# Mutational analysis of a nanobody against a bacterial helix-turn-helix transcriptional regulator

The site on this bacterial helix-turn-helix transcriptional regulator mixes nonpolar side chains, mostly on helices, with charged groups and polar loops. A binder must shield the former from water without leaving the latter buried and unpaired. Here, a 117-residue nanobody (VHH) was mutated stepwise, and each variant was compared with the best design up to that point, called the baseline. All structures and binding changes came from computational prediction, and none was measured in the laboratory.

Target sequence: MAKLNAKLRAFGQAVRSERERQAISQEELADRAGLDRSYVGGVERGERNIGLLNIVKLSEALHVSPGVFFNMERSHG

Starting nanobody: QVQLQESGGGLVQPGGSLRLSCAASGSITSSNFVGWYRQAPGKQREPVAISLSEDITWYAEPVKGRFTISRDNAQNKVYLQMNSLKPEDTAVYYCWLFDLEDFESSWGQGTQVTVSS

Co-folded model of the target and the binder:
Amino acid sequence: MAKLNAKLRAFGQAVRSERERQAISQEELADRAGLDRSYVGGVERGERNIGLLNIVKLSEALHVSPGVFFNMERSHG
Amino acid sequence: QVQLQESGGGLVQPGGSLRLSCAASGSITSSNFVGWYRQAPGKQREPVAISLSEDITWYAEPVKGRFTISRDNAQNKVYLQMNSLKPEDTAVYYCWLFDLEDFESSWGQGTQVTVSS
Repeated sequence: MAKLNAKLRAFGQAVRSERERQAISQEELADRAGLDRSYVGGVERGERNIGLLNIVKLSEALHVSPGVFFNMERSHG
Repeated sequence: QVQLQESGGGLVQPGGSLRLSCAASGSITSSNFVGWYRQAPGKQREPVAISLSEDITWYAEPVKGRFTISRDNAQNKVYLQMNSLKPEDTAVYYCWLFDLEDFESSWGQGTQVTVSS
């Protein structure tokens, strides 16, 4: 439970950070992804256990790979 | 940490095909994302194809319709079939594995793909 909550918060923060970097609202992200706005808000707050298809929808809506959301830190070292 | 070893790179003419393989030292399971990234000279490493499960994949736009990622869990291997290769595909290709259980990435050392006439 605690480990899952921390992972969901880390994922949600990654989604929020990328959305904010592109200067778009949760409403616009939801519209692009074909998802409900309250669902996107819940995902960003770490309150939803998002499924793999919705991860892909978010990545395509933001024009990034799904890997962006998983703290692909300095992958080269 | 899973160790990854790429093979199958080489020199090929435009329009040709290559199949990259990646051998994992441990089991590839449903708790793993697997994928291929590439890095061309002077450029940042970029994602090419990601398999989130046996049924859910993502491809970068420049490779859609030309590249196919697959996995063989019985043999702990990941493949990238690359068709209709272009000079722009010239890069070092890296195998990637992400473990959802420990939230960590593993990377291979890379295999060179060169597309030139």

Residues were numbered sequentially along each chain, without an antibody scheme. In the starting model, binder Phe33 (CDR1) contacted target Leu52 and Phe70, while CDR2 covered target Leu52, Leu53, Val56, Ser65 and Pro66. CDR3 reached target Lys7, Phe70 and Met72.

## 1. Phe98Trp

Phe98Trp in CDR3 was predicted to be severely damaging. The phenylalanine had rested against target Phe70, whereas the variant could not be placed reliably on the target. Tryptophan is also aromatic, so its larger size may have been the obstacle.

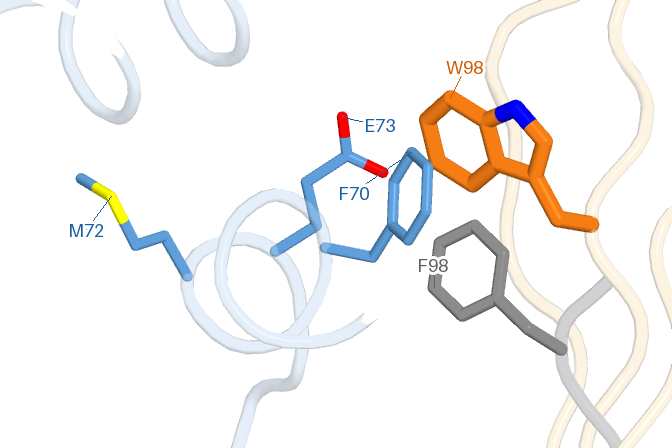
Phe98Trp is shown with the old side chain in gray, the new one in orange, and target Phe70, Met72 and Glu73 in blue. In every panel, a dashed line is a polar contact in that particular model; the description keeps to bonds found in a majority of the models.

## 2. Ile56Phe, Leu100Asn and Ser105Thr

Combining Ile56Phe, Leu100Asn and Ser105Thr gave a large predicted loss. Binder Ile56 had contacted target Leu52 and Leu53, the Leu100 backbone had hydrogen-bonded to target Lys7, and Ser105 had grazed target Met72. No dependable binding geometry emerged, and the loss could not be assigned to one mutation.

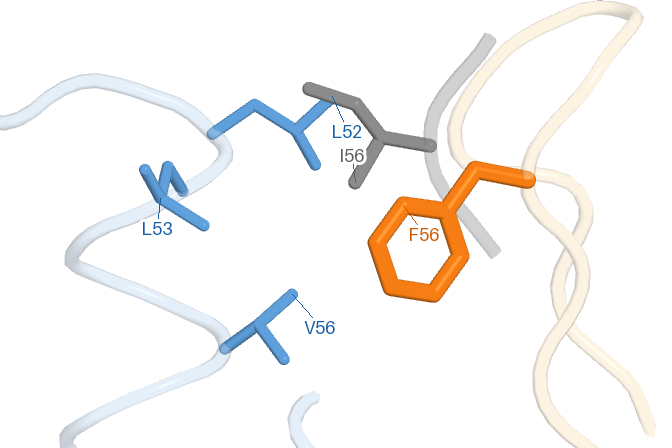
Ile56Phe is shown beside target Leu52, Leu53 and Val56.

## 3. Ser105Tyr

The calculation disfavored Ser105Tyr. This CDR3 serine had made only marginal contact with target Met72, and with tyrosine the nanobody's placement became uncertain. A bulky ring may have been hard to accommodate beside that target loop.

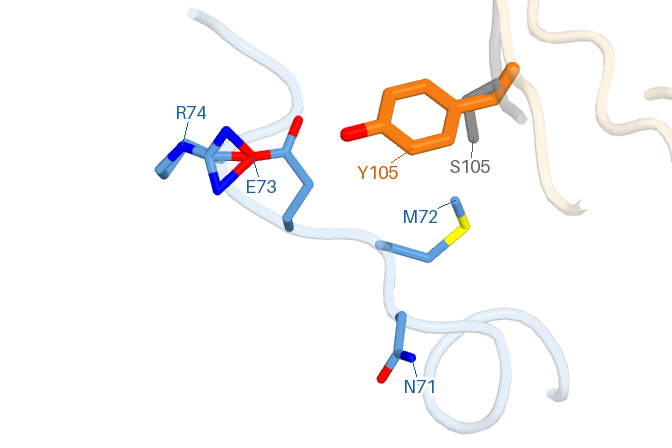
Ser105Tyr is overlaid on the earlier pose, near target Asn71, Met72, Glu73 and Arg74.

## 4. Ile56Asn

Ile56Asn in CDR2 was predicted to improve binding and became the baseline. Isoleucine had lain against target Leu52 and Leu53, while asparagine only brushed target Val56.

The nanobody also shifted. Binder Phe33 gained contact with target Ile55, and framework Tyr37 met target Gly67 and hydrogen-bonded to its backbone. Binder Leu52 lost contact with target Val56, and the backbones of binder Leu100 and Glu101 released target Lys7. The gain probably reflected this repositioning more than any interaction of the asparagine itself.

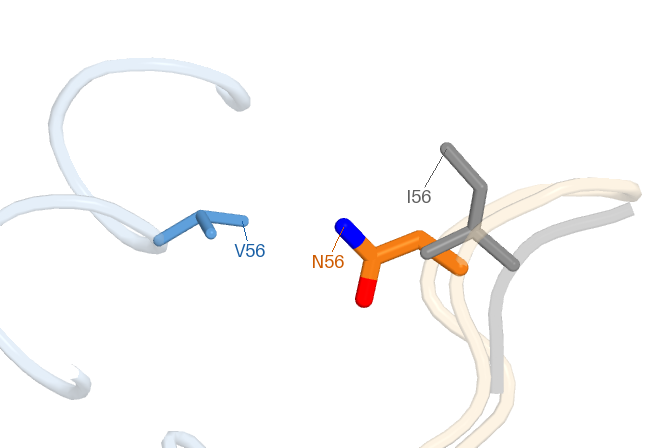
Ile56Asn is shown near target Val56, with the old binder overlaid on the new pose.

## 5. Phe33Ile, Asp102Arg and Glu104Trp

Phe33Ile, Asp102Arg and Glu104Trp together were computed to be highly unfavorable. In the baseline, binder Phe33 contacted target Leu52, Ile55 and Phe70, while target Lys7 formed a hydrogen bond with the Asp102 backbone and a salt bridge with Glu104. The variant had no well-defined pose. Removing two negative charges and adding a positive one near a lysine was a plausible cause, as was losing the ring at position 33.

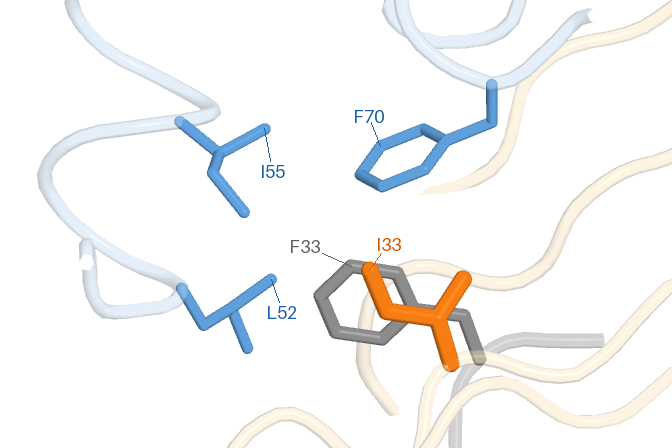
Phe33Ile is shown with target Leu52, Ile55 and Phe70.

## 6. Phe33Tyr

Phe33Tyr was predicted to impair binding sharply. The phenylalanine had sat among target Leu52, Ile55 and Phe70, and no reliable complex was obtained with tyrosine. In this baseline, the added hydroxyl may have lacked room or a hydrogen-bond partner, although the contacts did not establish a cause.

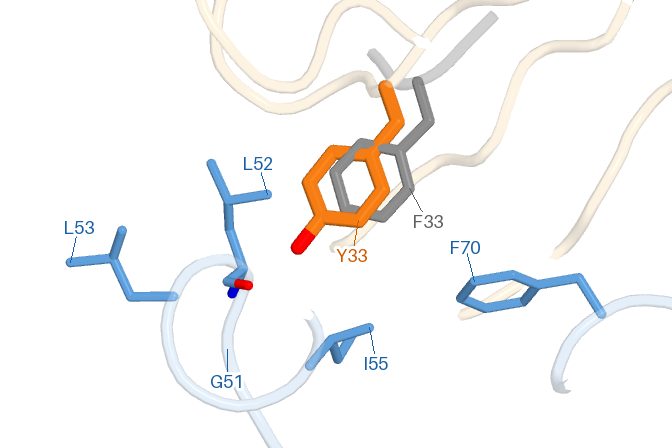
Phe33Tyr is shown among target Gly51, Leu52, Leu53, Ile55 and Phe70.

## 7. Phe98Tyr, Leu100Gly and Glu104Ala

The variant carrying Phe98Tyr, Leu100Gly and Glu104Ala was strongly disfavored by the calculation, and its position was unresolved. Binder Phe98 had contacted target Phe70, Leu100 had skimmed target Ile50, Leu52 and Ile55, and Glu104 had paired with target Lys7. A hydroxyl at a nonpolar contact, a more flexible loop and a missing charge could each have contributed.

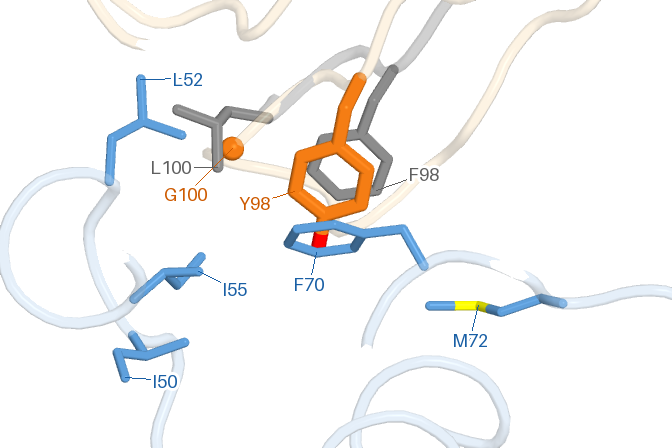
Phe98Tyr and Leu100Gly are shown with target Ile50, Leu52, Ile55, Phe70 and Met72.

## 8. Glu104Thr

Glu104Thr in CDR3 produced a predicted loss. The salt bridge to target Lys7 gave way to a hydrogen bond from threonine. Because this mutation was made alone, it suggested that a short, neutral partner served the lysine less well than a carboxylate, which offers both hydrogen bonding and charge attraction.

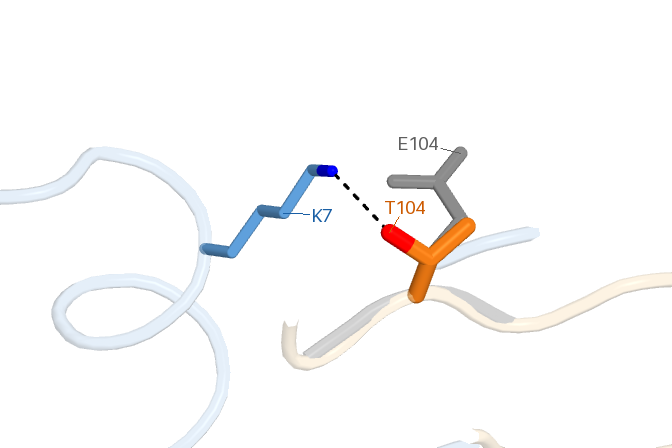
Glu104Thr is shown next to target Lys7.

## 9. Phe103Gln

Phe103Gln in CDR3 was computed to be very unfavorable. The ring had nestled among target Leu4, Lys7, Leu8, Phe11 and Ile50, and the glutamine variant could not be positioned with confidence. A flexible, polar amide was probably a poor substitute for a broad ring in this largely hydrophobic pocket.

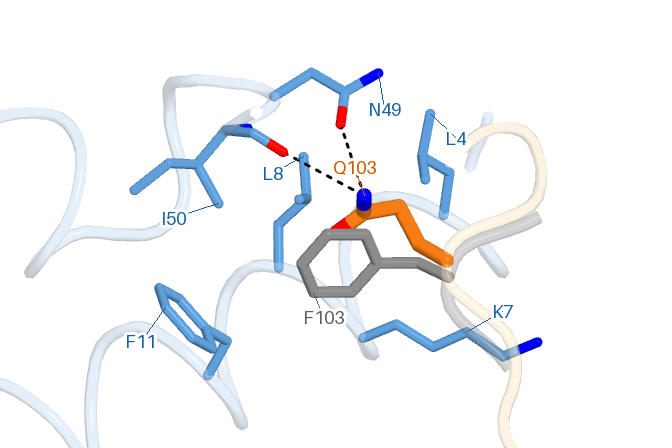
Phe103Gln is shown with target Leu4, Lys7, Leu8, Phe11, Asn49 and Ile50.

## 10. Phe33Tyr, Trp58Tyr and Phe103Trp

Phe33Tyr, Trp58Tyr and Phe103Trp were jointly predicted to be advantageous, and all three joined Asn56 in the baseline. Binder Tyr33 kept the contacts with target Leu52, Ile55 and Phe70. In CDR2, Tyr58 gave up target Ser65, retained Pro66 and added a hydrogen bond to Glu60. Binder Trp103 preserved the pocket contacts, reached target Phe70 and hydrogen-bonded to target Asn49. Binder Pro47 and Asn56 also settled against target Val68 and Val56, respectively.

Rings that combine nonpolar surface with a hydrogen-bond donor may have suited positions 58 and 103, but no single mutation could be credited. Phe33Tyr alone had caused a large predicted loss, so its effect either depended on the accompanying mutations or was outweighed by them.

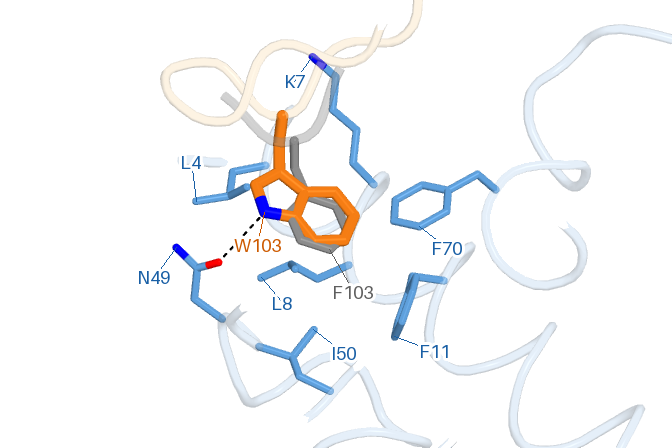
Phe103Trp is shown with target Leu4, Lys7, Leu8, Phe11, Asn49, Ile50 and Phe70.

## 11. Asp102Gln, Glu104Trp and Ser105Gln

Introducing Asp102Gln, Glu104Trp and Ser105Gln into CDR3 was predicted to be highly damaging. The Asp102 backbone and Glu104 side chain had held target Lys7, and Ser105 had hydrogen-bonded to target Glu73. The new contacts could not be read reliably. Loss of the salt bridge was one likely contributor, in line with Glu104Thr.

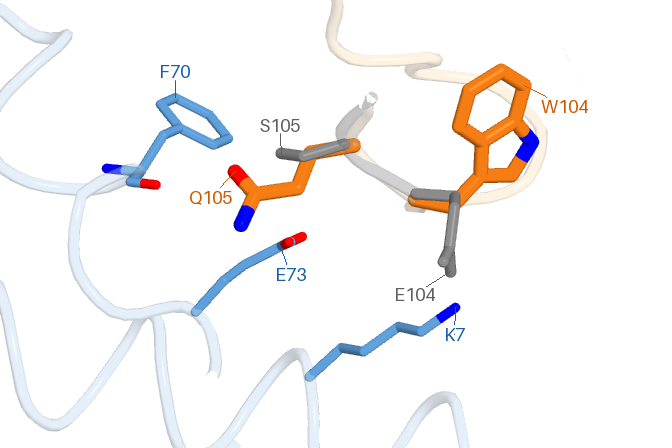
Ser105Gln and Glu104Trp are overlaid on the earlier pose, with target Lys7, Phe70 and Glu73.

## 12. Tyr33Phe, Leu52Asp and Ser53Phe

Together, Tyr33Phe, Leu52Asp and Ser53Phe were predicted to impair binding. Binder Phe33 retained target Leu52 and Ile55 but exchanged Phe70 for Val56 and Pro66. Binder Leu52 had contacted target Leu52 and Pro66, whereas aspartate scarcely reached target Val56. Binder Phe53 leaned on target Leu52, which serine had only grazed.

Elsewhere, binder Tyr37 and Arg45 lost their interactions with target Asn71, while binder Asn32, Gln44 and Arg45 gained contacts with target Leu52, Met72 and Glu73, respectively. The additions may not have offset a charge introduced beside a hydrophobic patch, though that mutation was not tested alone.

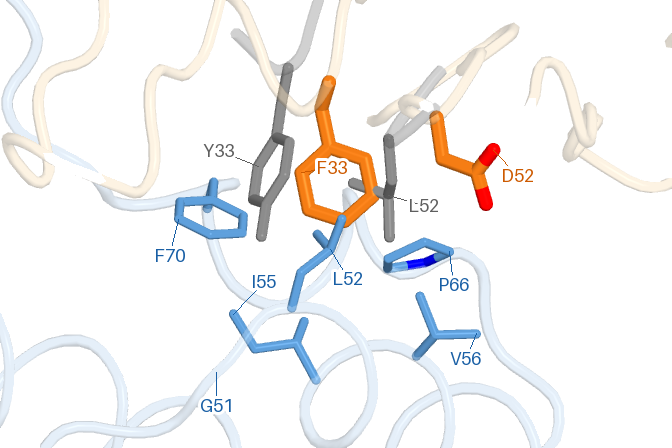
Tyr33Phe and Leu52Asp are shown with target Gly51, Leu52, Ile55, Val56, Pro66 and Phe70.

## 13. Tyr33Met, Tyr58Ser and Trp103Val

Tyr33Met, Tyr58Ser and Trp103Val brought a steep predicted loss and left the pose undetermined. Binder Tyr33 had covered target Leu52, Ile55 and Phe70, Tyr58 had engaged target Glu60 and Pro66, and Trp103 had occupied the pocket around target Phe11. The smaller replacements probably could not span the same surfaces.

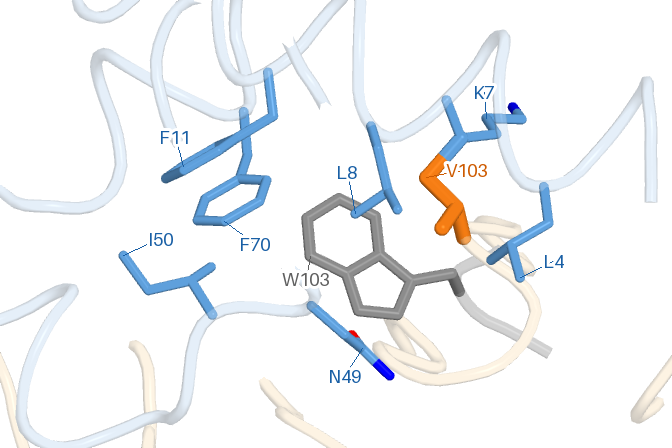
Trp103Val is shown with target Leu4, Lys7, Leu8, Phe11, Asn49, Ile50 and Phe70.

## 14. Leu52Asn, Trp96Met and Glu104Arg

The combination of Leu52Asn, Trp96Met and Glu104Arg was heavily disfavored by the calculation. Binder Leu52 had contacted target Leu52 and Pro66, Trp96 had met target Phe70, and Glu104 had paired with target Lys7. No trustworthy arrangement was found. Reduced hydrophobic contact and repulsion between arginine and lysine were both possible explanations.

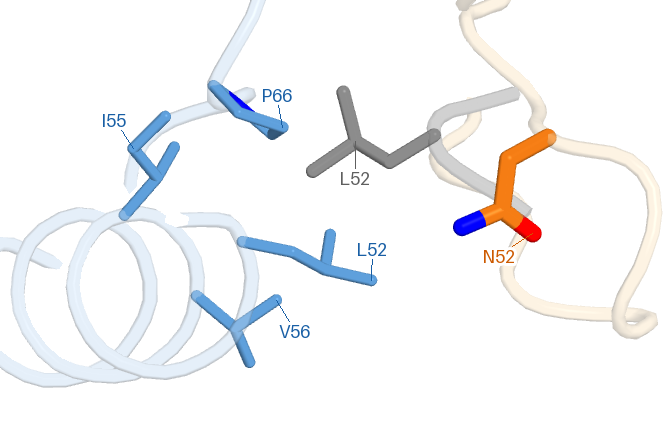
Leu52Asn is overlaid on the earlier pose, near target Leu52, Ile55, Val56 and Pro66.

## 15. Asn56Ile

Asn56Ile, which restored the starting residue, was computed to be favorable and entered the baseline. Asparagine had contacted target Val56, and isoleucine reached both Val56 and Leu52 of the target, a natural match for a branched hydrocarbon. The opposite mutation had been favored in variant 4, so the preference here apparently depended on the pose and the surrounding residues.

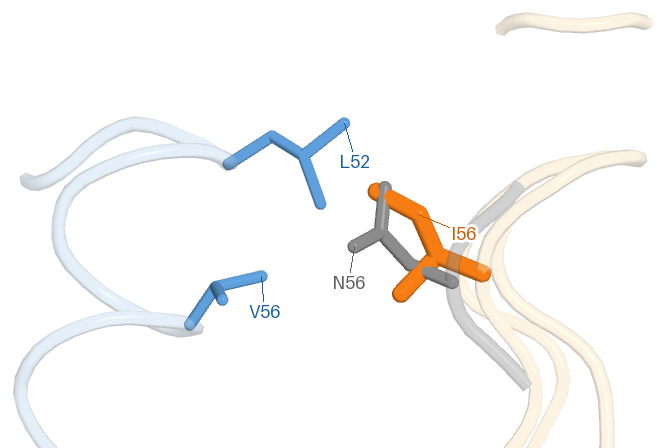
Asn56Ile is shown beside target Leu52 and Val56.

## 16. Asp102Glu

Asp102Glu was predicted to be tolerated, with essentially no change, and the baseline kept aspartate. Both residues hydrogen-bonded to target Lys7 through the backbone, which probably explained why a longer side chain of the same charge mattered little.

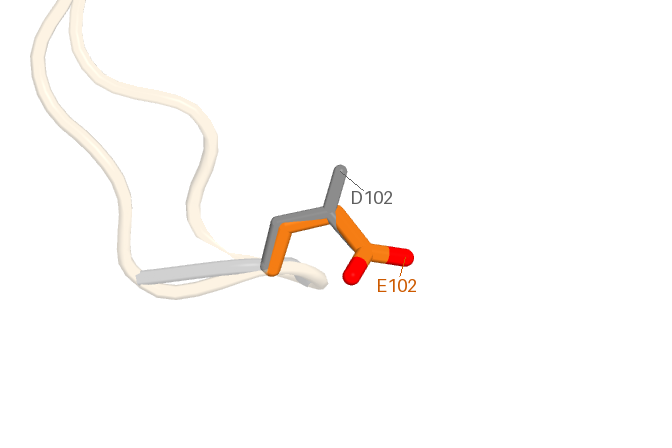
Asp102Glu is shown with no target residue close enough to be drawn.

## 17. Tyr33Arg

Tyr33Arg resulted in a large predicted loss. The ring had rested on target Leu52, Ile55 and Phe70, and the arginine variant lacked a credible pose. These nonpolar residues presumably offered little compensation for stripping water from a charged group.

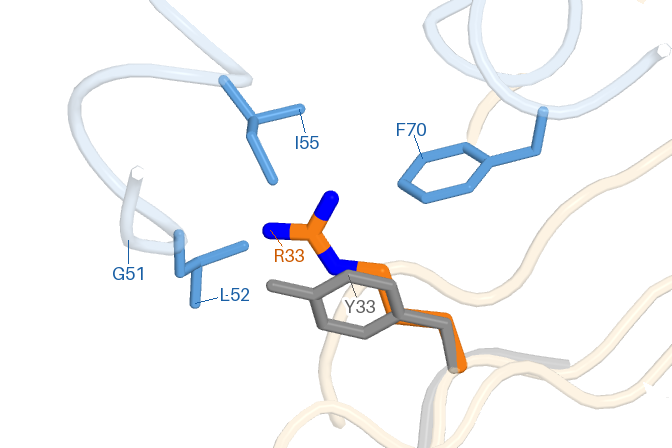
Tyr33Arg is overlaid on the earlier pose, with target Gly51, Leu52, Ile55 and Phe70.

## Final design and preferences of the site

Variant 15 was the best design overall, with a confidently modelled interface and a large predicted gain over the start. It differed from the starting nanobody by Phe33Tyr, Trp58Tyr and Phe103Trp.

Final sequence: QVQLQESGGGLVQPGGSLRLSCAASGSITSSNYVGWYRQAPGKQREPVAISLSEDITYYAEPVKGRFTISRDNAQNKVYLQMNSLKPEDTAVYYCWLFDLEDWESSWGQGTQVTVSS

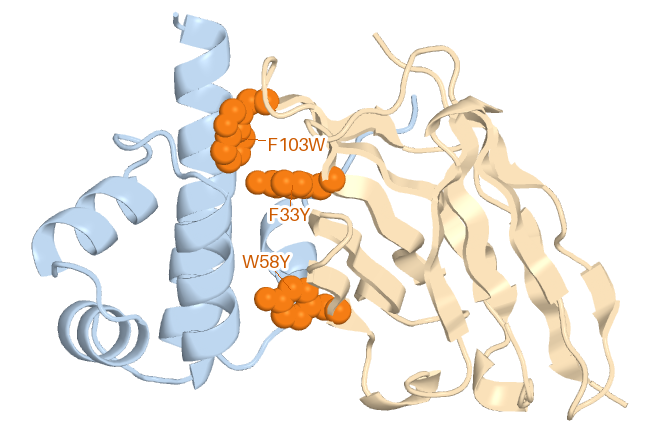
The final complex is shown with the target in pale blue, the binder in pale orange and the side chains that differ from the start as orange spheres.

The predictions favored aromatic side chains over the target's hydrophobic surface. Binder Trp103 occupied the pocket of target Leu4, Lys7, Leu8, Phe11 and Ile50, although its contacts with Asn49 and Phe70 did not persist in the final model. Binder Tyr33, Trp96 and Phe98 gathered around target Phe70, with Tyr33 also covering target Leu52 and Ile55. Aliphatic residues at binder positions 52 and 56 extended this surface toward target Val56 and Pro66.

The favored polar contacts were a glutamate at binder position 104 for target Lys7, supported by the backbone at 102, and a tyrosine at 58 for target Glu60. Framework Tyr37 and Arg45, which were never mutated, added hydrogen bonds to target Gly67, Asn71 and Met72.

Among single mutations, the predictions argued against tryptophan at binder position 98, tyrosine at 105, glutamine at 103, arginine at 33 and loss of the acid at 104. Polar residues at binder position 52 were disfavored too, though tested only in combinations. Positions 33 and 56 needed to be judged in context, since the predictions favored tyrosine and isoleucine there only in designs that also carried Tyr58 and Trp103.